# Designing an antibody Fv against a bacterial peptidase

The target is a bacterial peptidase: MKSFRHKRLERFFATGNKRGIQAKHADRLRLILGRLNAAATPRDLGLPGLDLHELQGTRKGTWAVKVSGNWRIAFSFADKEAEHVDYEDYH

The starting antibody Fv, numbered sequentially along each chain: VH: EVQLVQSGAEVKKPGESLRISCKGSGYNSHKYWIEWVRQMPGKGLEWMGDIYPGSSWKTYSPSFQGHVTISADKSISTAYLQWSSLKASDTAMYYCARLSPKNSYYFLYWGQGTLVTVSS VL: DIVMTQTPLSLPVTPGEPASISCKSSQSLFVPLENMSTLTWYLQKPGQSPQLLIYWGSKRFSGVPDRFSGSGSGTDFTLKISRVEAEDVGVYYCQNERLSPPTFGQGTKLEIK

Predicted structure:
Amino acid sequence: MKSFRHKRLERFFATGNKRGIQAKHADRLRLILGRLNAAATPRDLGLPGLDLHELQGTRKGTWAVKVSGNWRIAFSFADKEAEHVDYEDYH
Amino acid sequence: EVQLVQSGAEVKKPGESLRISCKGSGYNSHKYWIEWVRQMPGKGLEWMGDIYPGSSWKTYSPSFQGHVTISADKSISTAYLQWSSLKASDTAMYYCARLSPKNSYYFLYWGQGTLVTVSS
Amino acid sequence: DIVMTQTPLSLPVTPGEPASISCKSSQSLFVPLENMSTLTWYLQKPGQSPQLLIYWGSKRFSGVPDRFSGSGSGTDFTLKISRVEAEDVGVYYCQNERLSPPTFGQGTKLEIK
């Protein structure tokens, strides 16, 4: 992955430190981030249960997958690598 | 009913351009990947690349990068495969396919195929 | 790229007899997020487009006869036909869908002898 927009998500990915993320999401976040790190295209996140979709309007080019409830991982791709990885609540 | 309908067979000469099409119906074409697959005479299936028509995000197999162009017009639910200069080795059947729904992961719907013949 | 290797490449069978096709991948197709292997089997009947038979290694697609079964996980997968019928003639392909690019096996041509 090239970059994160969410610093505590980045720390969780790098160290396993759960501070600043929903602790109940930790296992699923680890699996999603692991796959995102291996992915070369948004298509690679098109697994069952992830609800992969492209955001619209001013966020076109950003993709999102479902973590749990209203929580999402948002990302874009450049040079076959995920970037601007973020962790959002879609209320 | 989901359908992928491809353009008709083509007979071309080397050096000519060609664009073939894959029109989808029965689903929201903006939300599904369209795959292109080549099958040379008597040979197996080869993935060429794909496109997400909603954003025109596309990926090419390394074997086809720079050789073909994949595009889409989401307003008419159509994906395209295009050559600027055909070669005899481009003679093949070309299939489009739609990737499965987000709850499944496979090529679920296939077009009928477009036979492209390139000869002098 | 994940290389998919099918054996045999040609499979002559007598009607009513069983058939078995092997597919091996150069890397595991297991996806931890989904707790499944992303291995798909297609049949291409003569003159037709490929059609889906088995997905996720072992799940029969709707309408596929129960004489078709898929098994295996990781890198080793098998498609079995318990009793071959004349309509089963064609070329069988396995496919990886774990990560892009999706890759196909070479195909196994099933024929009635």

Every structure and every effect on binding described here comes from calculation, not from experiment.

## The light-chain CDR-L3 loop

Problem: What does the light-chain replacement R98F, in CDR-L3, do to the starting design?

Solution: It is predicted to be harmless, with no clear gain. Arg98 hydrogen-bonds to target Arg35 through its backbone, and Phe98 does the same, so this bond does not need the arginine side chain. Light-chain Pro32 gains contact with target Leu31, while light-chain Leu33 and Glu34 lose theirs with target Leu47. The starting design remains the working design.

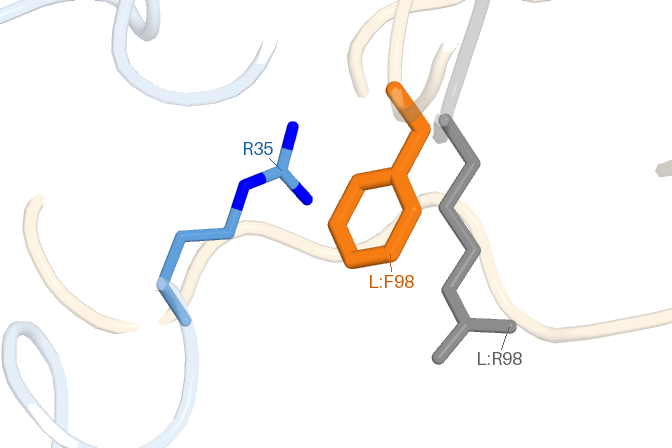
Light-chain R98F near target Arg35, with the old side chain in gray, the new one in orange and target residues in blue. Only one of the repeated predictions is pictured each time, with dashes for its possible hydrogen bonds; some don't hold up in repeat predictions, and the text doesn't count them.

Problem: How does the design fare with light-chain L99R, one position along?

Solution: The calculation strongly disfavors it. Leu99 rests against target Asp44, but with Arg99 the complex cannot be modelled reliably. Although arginine might seem a natural partner for aspartate, target Arg35 is also nearby, so repulsion or the longer side chain may be the difficulty. Leucine stays.

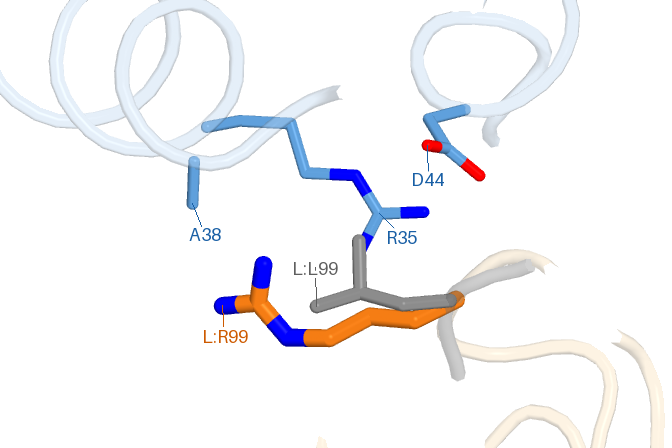
Light-chain L99R with target Arg35, Ala38 and Asp44.

## The heavy-chain loops and their surroundings

Problem: What follows from heavy-chain Y105G, which removes a side chain from CDR-H3?

Solution: This is predicted to be very helpful. Tyr105 lies against target Gly46 and Leu47, whereas Gly105 only grazes target Arg43 and Gly46. The gains appear elsewhere: heavy-chain Trp33 reaches target Leu52 and Trp63, and heavy-chain Tyr52 meets target Glu54. The tyrosine ring may have been keeping the heavy chain from settling closer. This becomes the working design.

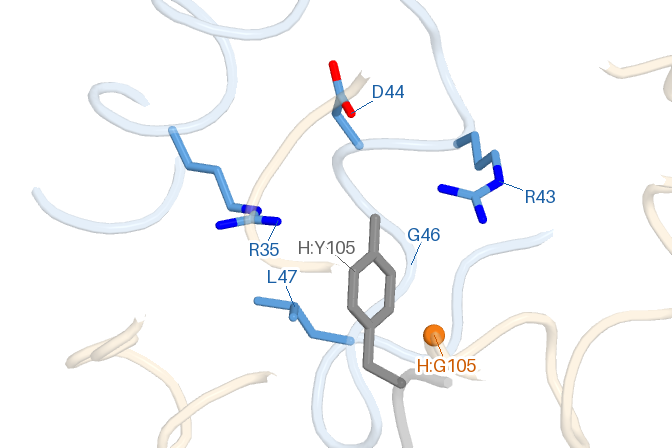
Heavy-chain Y105G with target Arg35, Arg43, Asp44, Gly46 and Leu47.

Problem: What is the effect of heavy-chain D50S, in CDR-H2?

Solution: It is predicted to be harmful. Asp50 forms a salt bridge with target Arg43, and Ser50 offers only an uncharged hydrogen bond in its place. Heavy-chain Leu99 also loses contact with that arginine, and heavy-chain Trp33 with target Leu52. Arg43 appears to need a negative charge here, so Asp50 is retained.

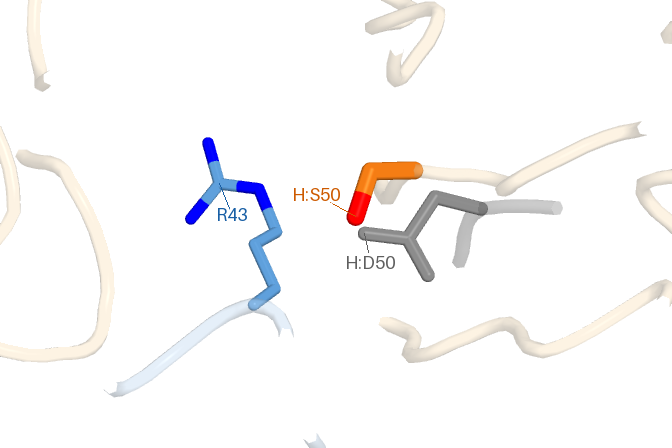
Heavy-chain D50S beside target Arg43.

Problem: How do heavy-chain E35Q, in CDR-H1, and heavy-chain S55Y, in CDR-H2, perform together?

Solution: The pair is heavily disfavored by the calculation. In the working design, Glu35 forms a salt bridge with target Arg43, and Ser55 skims target Glu54, Lys60 and Trp63. The new design yields no dependable model of the complex. Glutamine gives up the charge and tyrosine adds considerable bulk, but either or both could be responsible. Neither is kept.

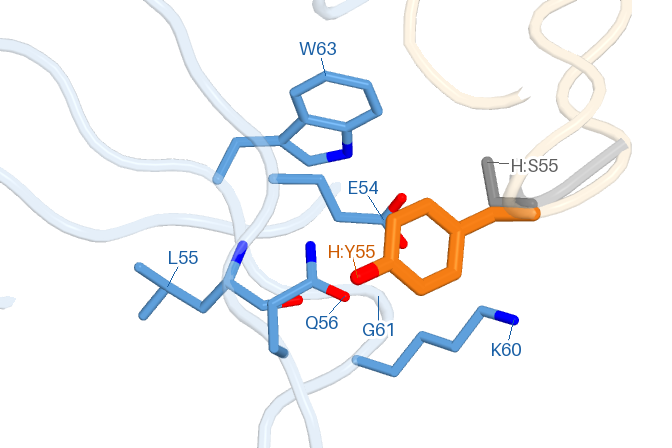
Heavy-chain S55Y, overlaid on the working design's pose, with target Glu54, Lys60, Trp63 and their neighbors.

Problem: What happens with heavy-chain L99I, in CDR-H3?

Solution: The replacement is predicted to be harmless. Leucine and isoleucine both lie against target Arg43, which suggests that either shape of medium-sized hydrophobic side chain fits. Heavy-chain Asn103 gains a hydrogen bond to the backbone of target Leu52, but no clear advantage follows, and the working design keeps Leu99.

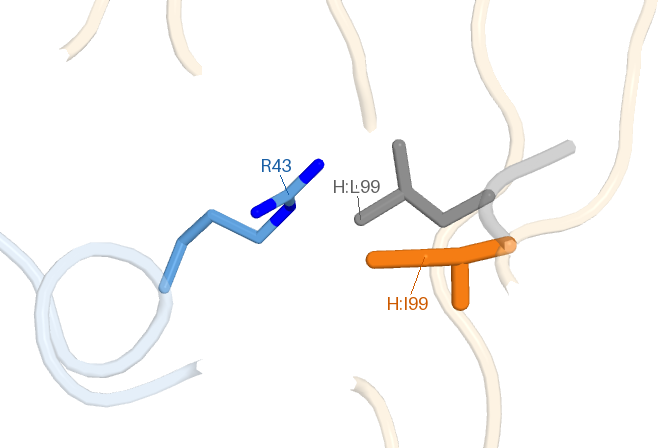
Heavy-chain L99I beside target Arg43.

Problem: What does heavy-chain G54D do in CDR-H2?

Solution: The calculation disfavors it. Gly54 hydrogen-bonds through its backbone to target Lys60. Asp54 preserves that bond and adds a salt bridge to the same lysine, but it also brings a negative charge close to target Glu54, and heavy-chain Trp33 loses target Leu52. Repulsion, or the difficulty of fitting any side chain here, may outweigh the new bridge. Glycine stays.

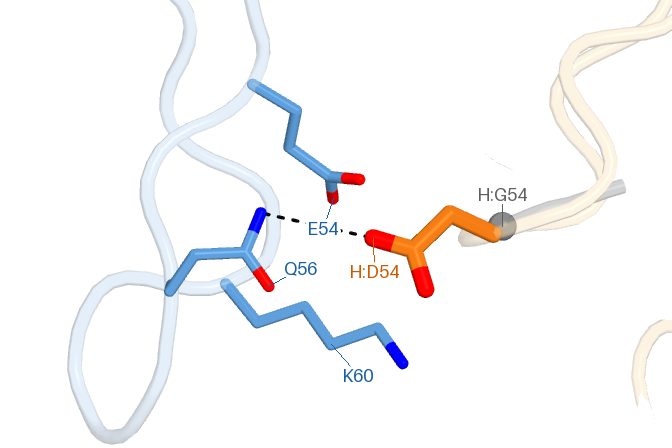
Heavy-chain G54D with target Glu54, Gln56 and Lys60.

## Where the hydrophobic patch meets both chains

Problem: What comes of combining heavy-chain S104V, in CDR-H3, with light-chain V31Q, in CDR-L1?

Solution: Together they are predicted to be harmful. Ser104 touches target Leu47 and Pro48, while Val104 reaches only Pro48. Val31 sits against Leu47, while the polar Gln31 merely brushes it and target Arg35. Hydrogen bonds appear from heavy-chain Ser55 to target Glu54 and from the heavy-chain Gly105 backbone to target Arg43. However, heavy-chain Trp33 loses target Pro42 and Leu52, and heavy-chain Trp57 fits less closely against target Thr41.

The lost nonpolar contact probably matters more than the added hydrogen bonds, though neither replacement can be singled out. Both are dropped.

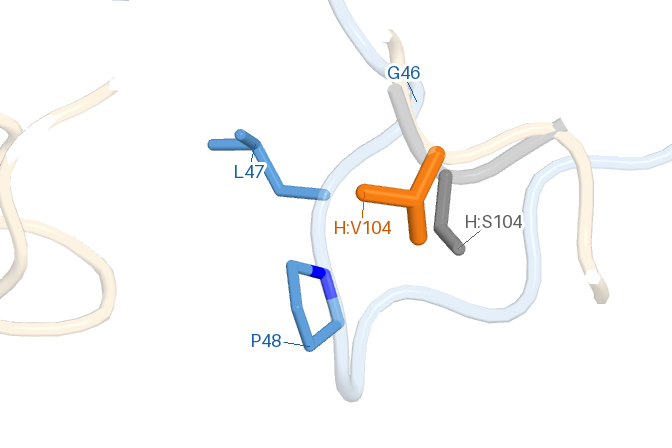
Heavy-chain S104V with target Gly46, Leu47 and Pro48.

## Aromatic side chains across the interface

Problem: How does heavy-chain G54Y, a ring in place of the CDR-H2 glycine, affect the design?

Solution: It is predicted to be very harmful. Tyr54 leans on target Glu54 and Lys60, but the backbone hydrogen bond from Gly54 to Lys60 disappears. Heavy-chain Trp33 loses target Pro42, and heavy-chain Trp57 again draws back from target Thr41. Since aspartate is also disfavored, this position may have little room for a side chain, or may need a backbone shape that glycine adopts most easily. Gly54 remains.

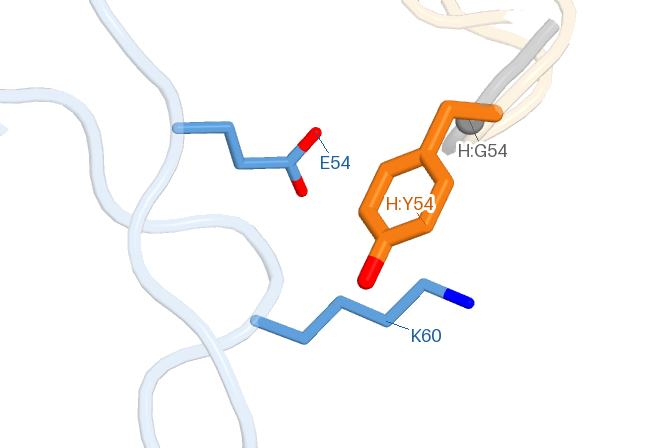
Heavy-chain G54Y with target Glu54 and Lys60.

Problem: And what of light-chain L99Y, in CDR-L3?

Solution: This design is disfavored by the calculation. Tyr99 gives up the contact that Leu99 makes with target Asp44 and only just reaches target Arg35. Light-chain Arg98 now also lies close to Arg35, placing like charges together. Both tyrosine and arginine are larger than leucine, so size may be what limits this position. The working design is unchanged.

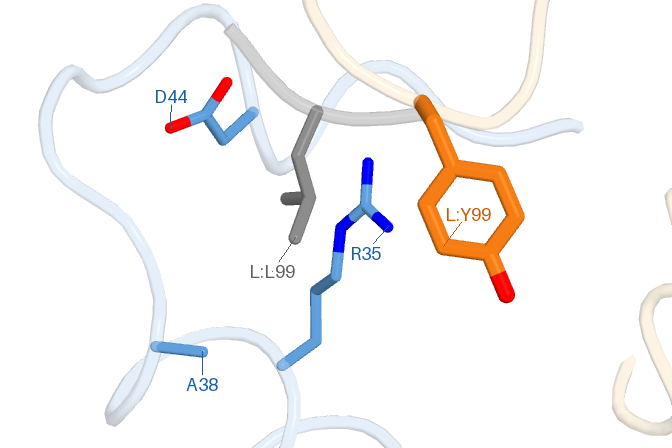
Light-chain L99Y with target Arg35, Ala38 and Asp44.

Problem: What results from heavy-chain Y52T, in CDR-H2?

Solution: The predicted effect is harmful. Tyr52 lies against target Glu54 and Trp63, whereas the short Thr52 hardly reaches Glu54 and misses Trp63. Heavy-chain Trp33 loses target Pro42 as well. The ring seems to supply the reach and broad surface needed to meet the target's tryptophan, and it is kept.

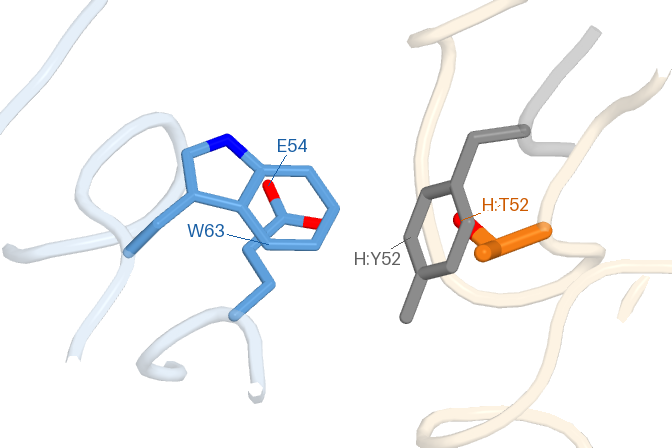
Heavy-chain Y52T with target Glu54 and Trp63.

Problem: How does a design with heavy-chain W33D, in CDR-H1, and heavy-chain W57H, in CDR-H2, compare?

Solution: The calculation disfavors it by a wide margin. Trp33 spans target Pro42, Arg43, Leu52 and Trp63. Trp57 covers target Thr41, Pro42 and Phe77 and hydrogen-bonds to Thr41. With both replaced, no trustworthy arrangement of the complex emerges. Smaller, more polar side chains would plausibly leave this largely nonpolar surface uncovered, but their separate effects are unknown. Neither is adopted.

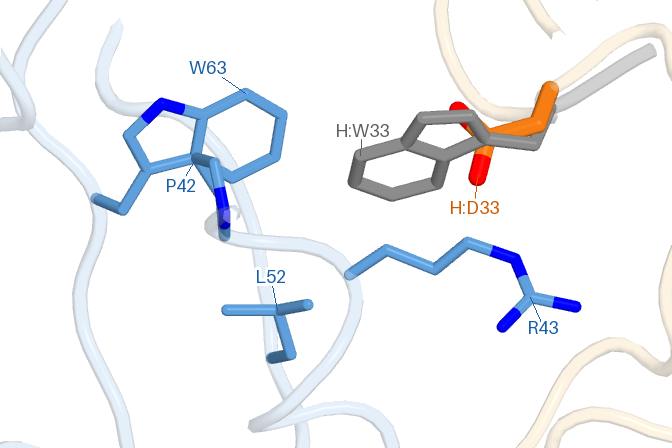
Heavy-chain W33D, overlaid on the working design's pose, with target Pro42, Arg43, Leu52 and Trp63.

Problem: What does light-chain W56V do in CDR-L2?

Solution: It is predicted to be harmful. Both Trp56 and Val56 touch target Pro48, so the contacts alone do not explain the result. A flat aromatic ring often stacks well against proline, and valine may provide less of that surface. Tryptophan stays.

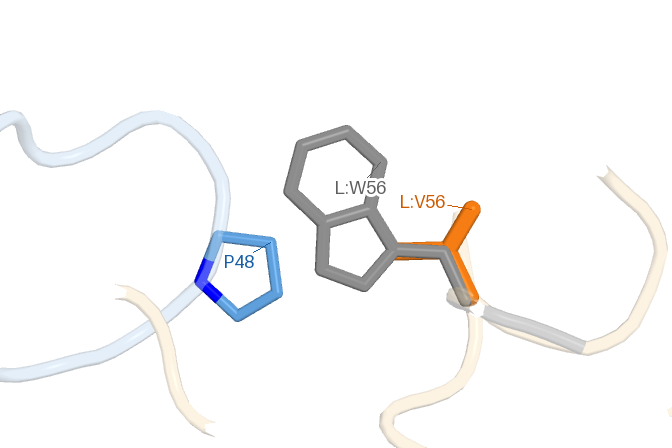
Light-chain W56V beside target Pro48, with the earlier binder overlaid on the new pose.

## CDR-L3 and the flanking loops

Problem: How does light-chain R98F fare in a working design that now carries heavy-chain Y105G?

Solution: This time it is predicted to be helpful. Phe98 again preserves the backbone hydrogen bond to target Arg35, and no change in contacts accounts for the gain. Removing a positive charge near Arg35 may count for more once Y105G has adjusted the fit. A replacement that is neutral in one setting can thus be favored in another. R98F joins the working design.

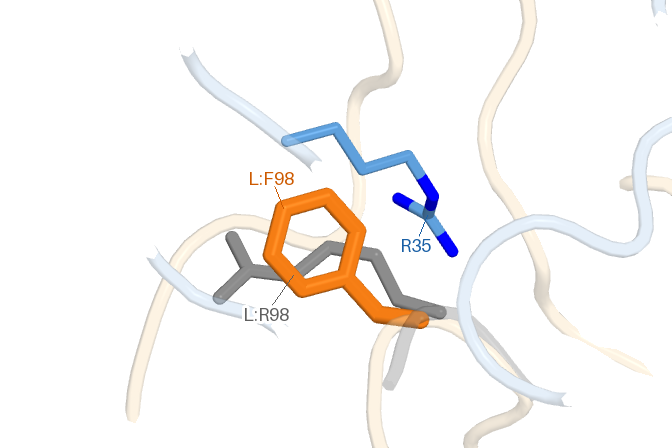
Light-chain R98F beside target Arg35.

Problem: What is the effect of light-chain P102I, further along CDR-L3?

Solution: It is strongly disfavored by the calculation. Pro102 makes only glancing contact with target Arg43, while Ile102 presses against it. Heavy-chain Thr59 gains a hydrogen bond to target Thr41, and light-chain Glu34 trades target Leu47 for Gly49. Meanwhile, heavy-chain Trp33 loses target Leu52 and heavy-chain Ser104 loses target Pro48. Isoleucine may crowd the arginine or alter a loop shape that proline maintains. Pro102 is retained.

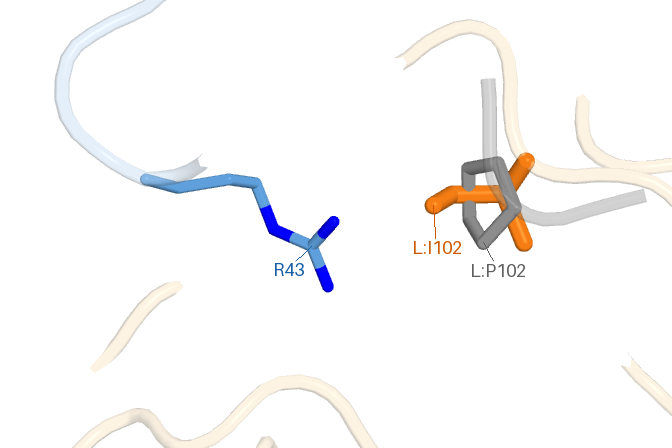
Light-chain P102I beside target Arg43.

Problem: What do heavy-chain W57Y, in CDR-H2, and light-chain P32E, in CDR-L1, do together?

Solution: The calculation favors the pair. Tyr57 keeps the contact with target Pro42 but gives up those of Trp57 with target Thr41 and Phe77, including the hydrogen bond. Glu32 touches target Leu31, just as Pro32 does. These contacts do not explain the gain. Glutamate might suit the arginine-rich helix around Leu31, but it forms no salt bridge in the model, and neither replacement is tested alone. Both are carried forward.

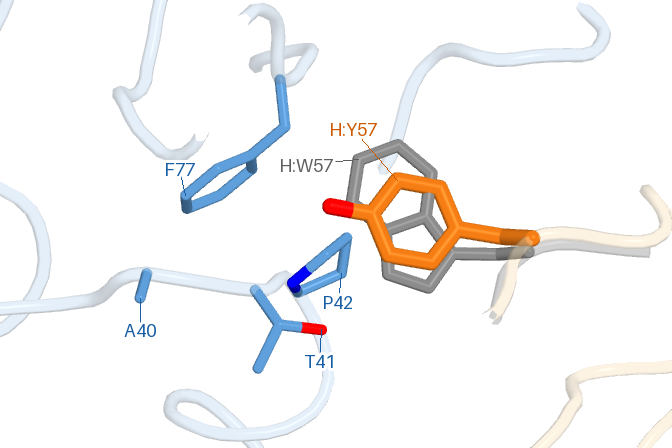
Heavy-chain W57Y with target Ala40, Thr41, Pro42 and Phe77.

## What the target wants from a binder

The best design carries heavy-chain W57Y and Y105G with light-chain P32E and R98F. Its interface is modelled with confidence, and the calculation favors it greatly over the start.

Its sequence is: VH: EVQLVQSGAEVKKPGESLRISCKGSGYNSHKYWIEWVRQMPGKGLEWMGDIYPGSSYKTYSPSFQGHVTISADKSISTAYLQWSSLKASDTAMYYCARLSPKNSGYFLYWGQGTLVTVSS VL: DIVMTQTPLSLPVTPGEPASISCKSSQSLFVELENMSTLTWYLQKPGQSPQLLIYWGSKRFSGVPDRFSGSGSGTDFTLKISRVEAEDVGVYYCQNEFLSPPTFGQGTKLEIK

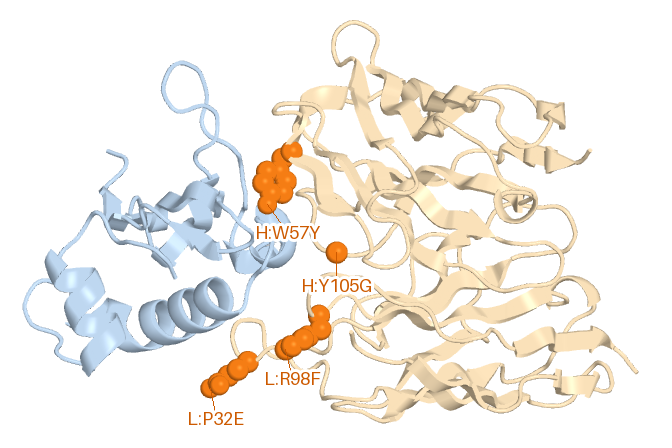
The whole final complex, with the target in pale blue, the binder in pale orange and side chains that differ from the start as orange spheres.

The predictions favor surrounding target Arg43 with acidic side chains, here heavy-chain Glu35 and Asp50 and light-chain Glu97, with leucine or isoleucine alongside at heavy-chain position 99. The favored designs also keep aromatic rings at heavy-chain positions 33, 52 and 57, which together cover target Pro42, Leu52 and Trp63. On the light-chain side, they place hydrophobic Val31, Leu33 and Trp56 against the patch formed by target Leu31, Ile32, Leu47 and Pro48.

Glycine is preferred at heavy-chain positions 54 and 105. In light-chain CDR-L3, the calculation favors Leu99 and Pro102, with Phe98 once Gly105 is present in the heavy chain.

The predictions argue against removing charge around target Arg43, shrinking heavy-chain Tyr52 or light-chain Trp56, and adding bulk at heavy-chain position 54 or light-chain positions 99 and 102. A new salt bridge or hydrogen bond is not enough by itself, since several designs gain one, lose nonpolar contact elsewhere and are predicted to bind less well.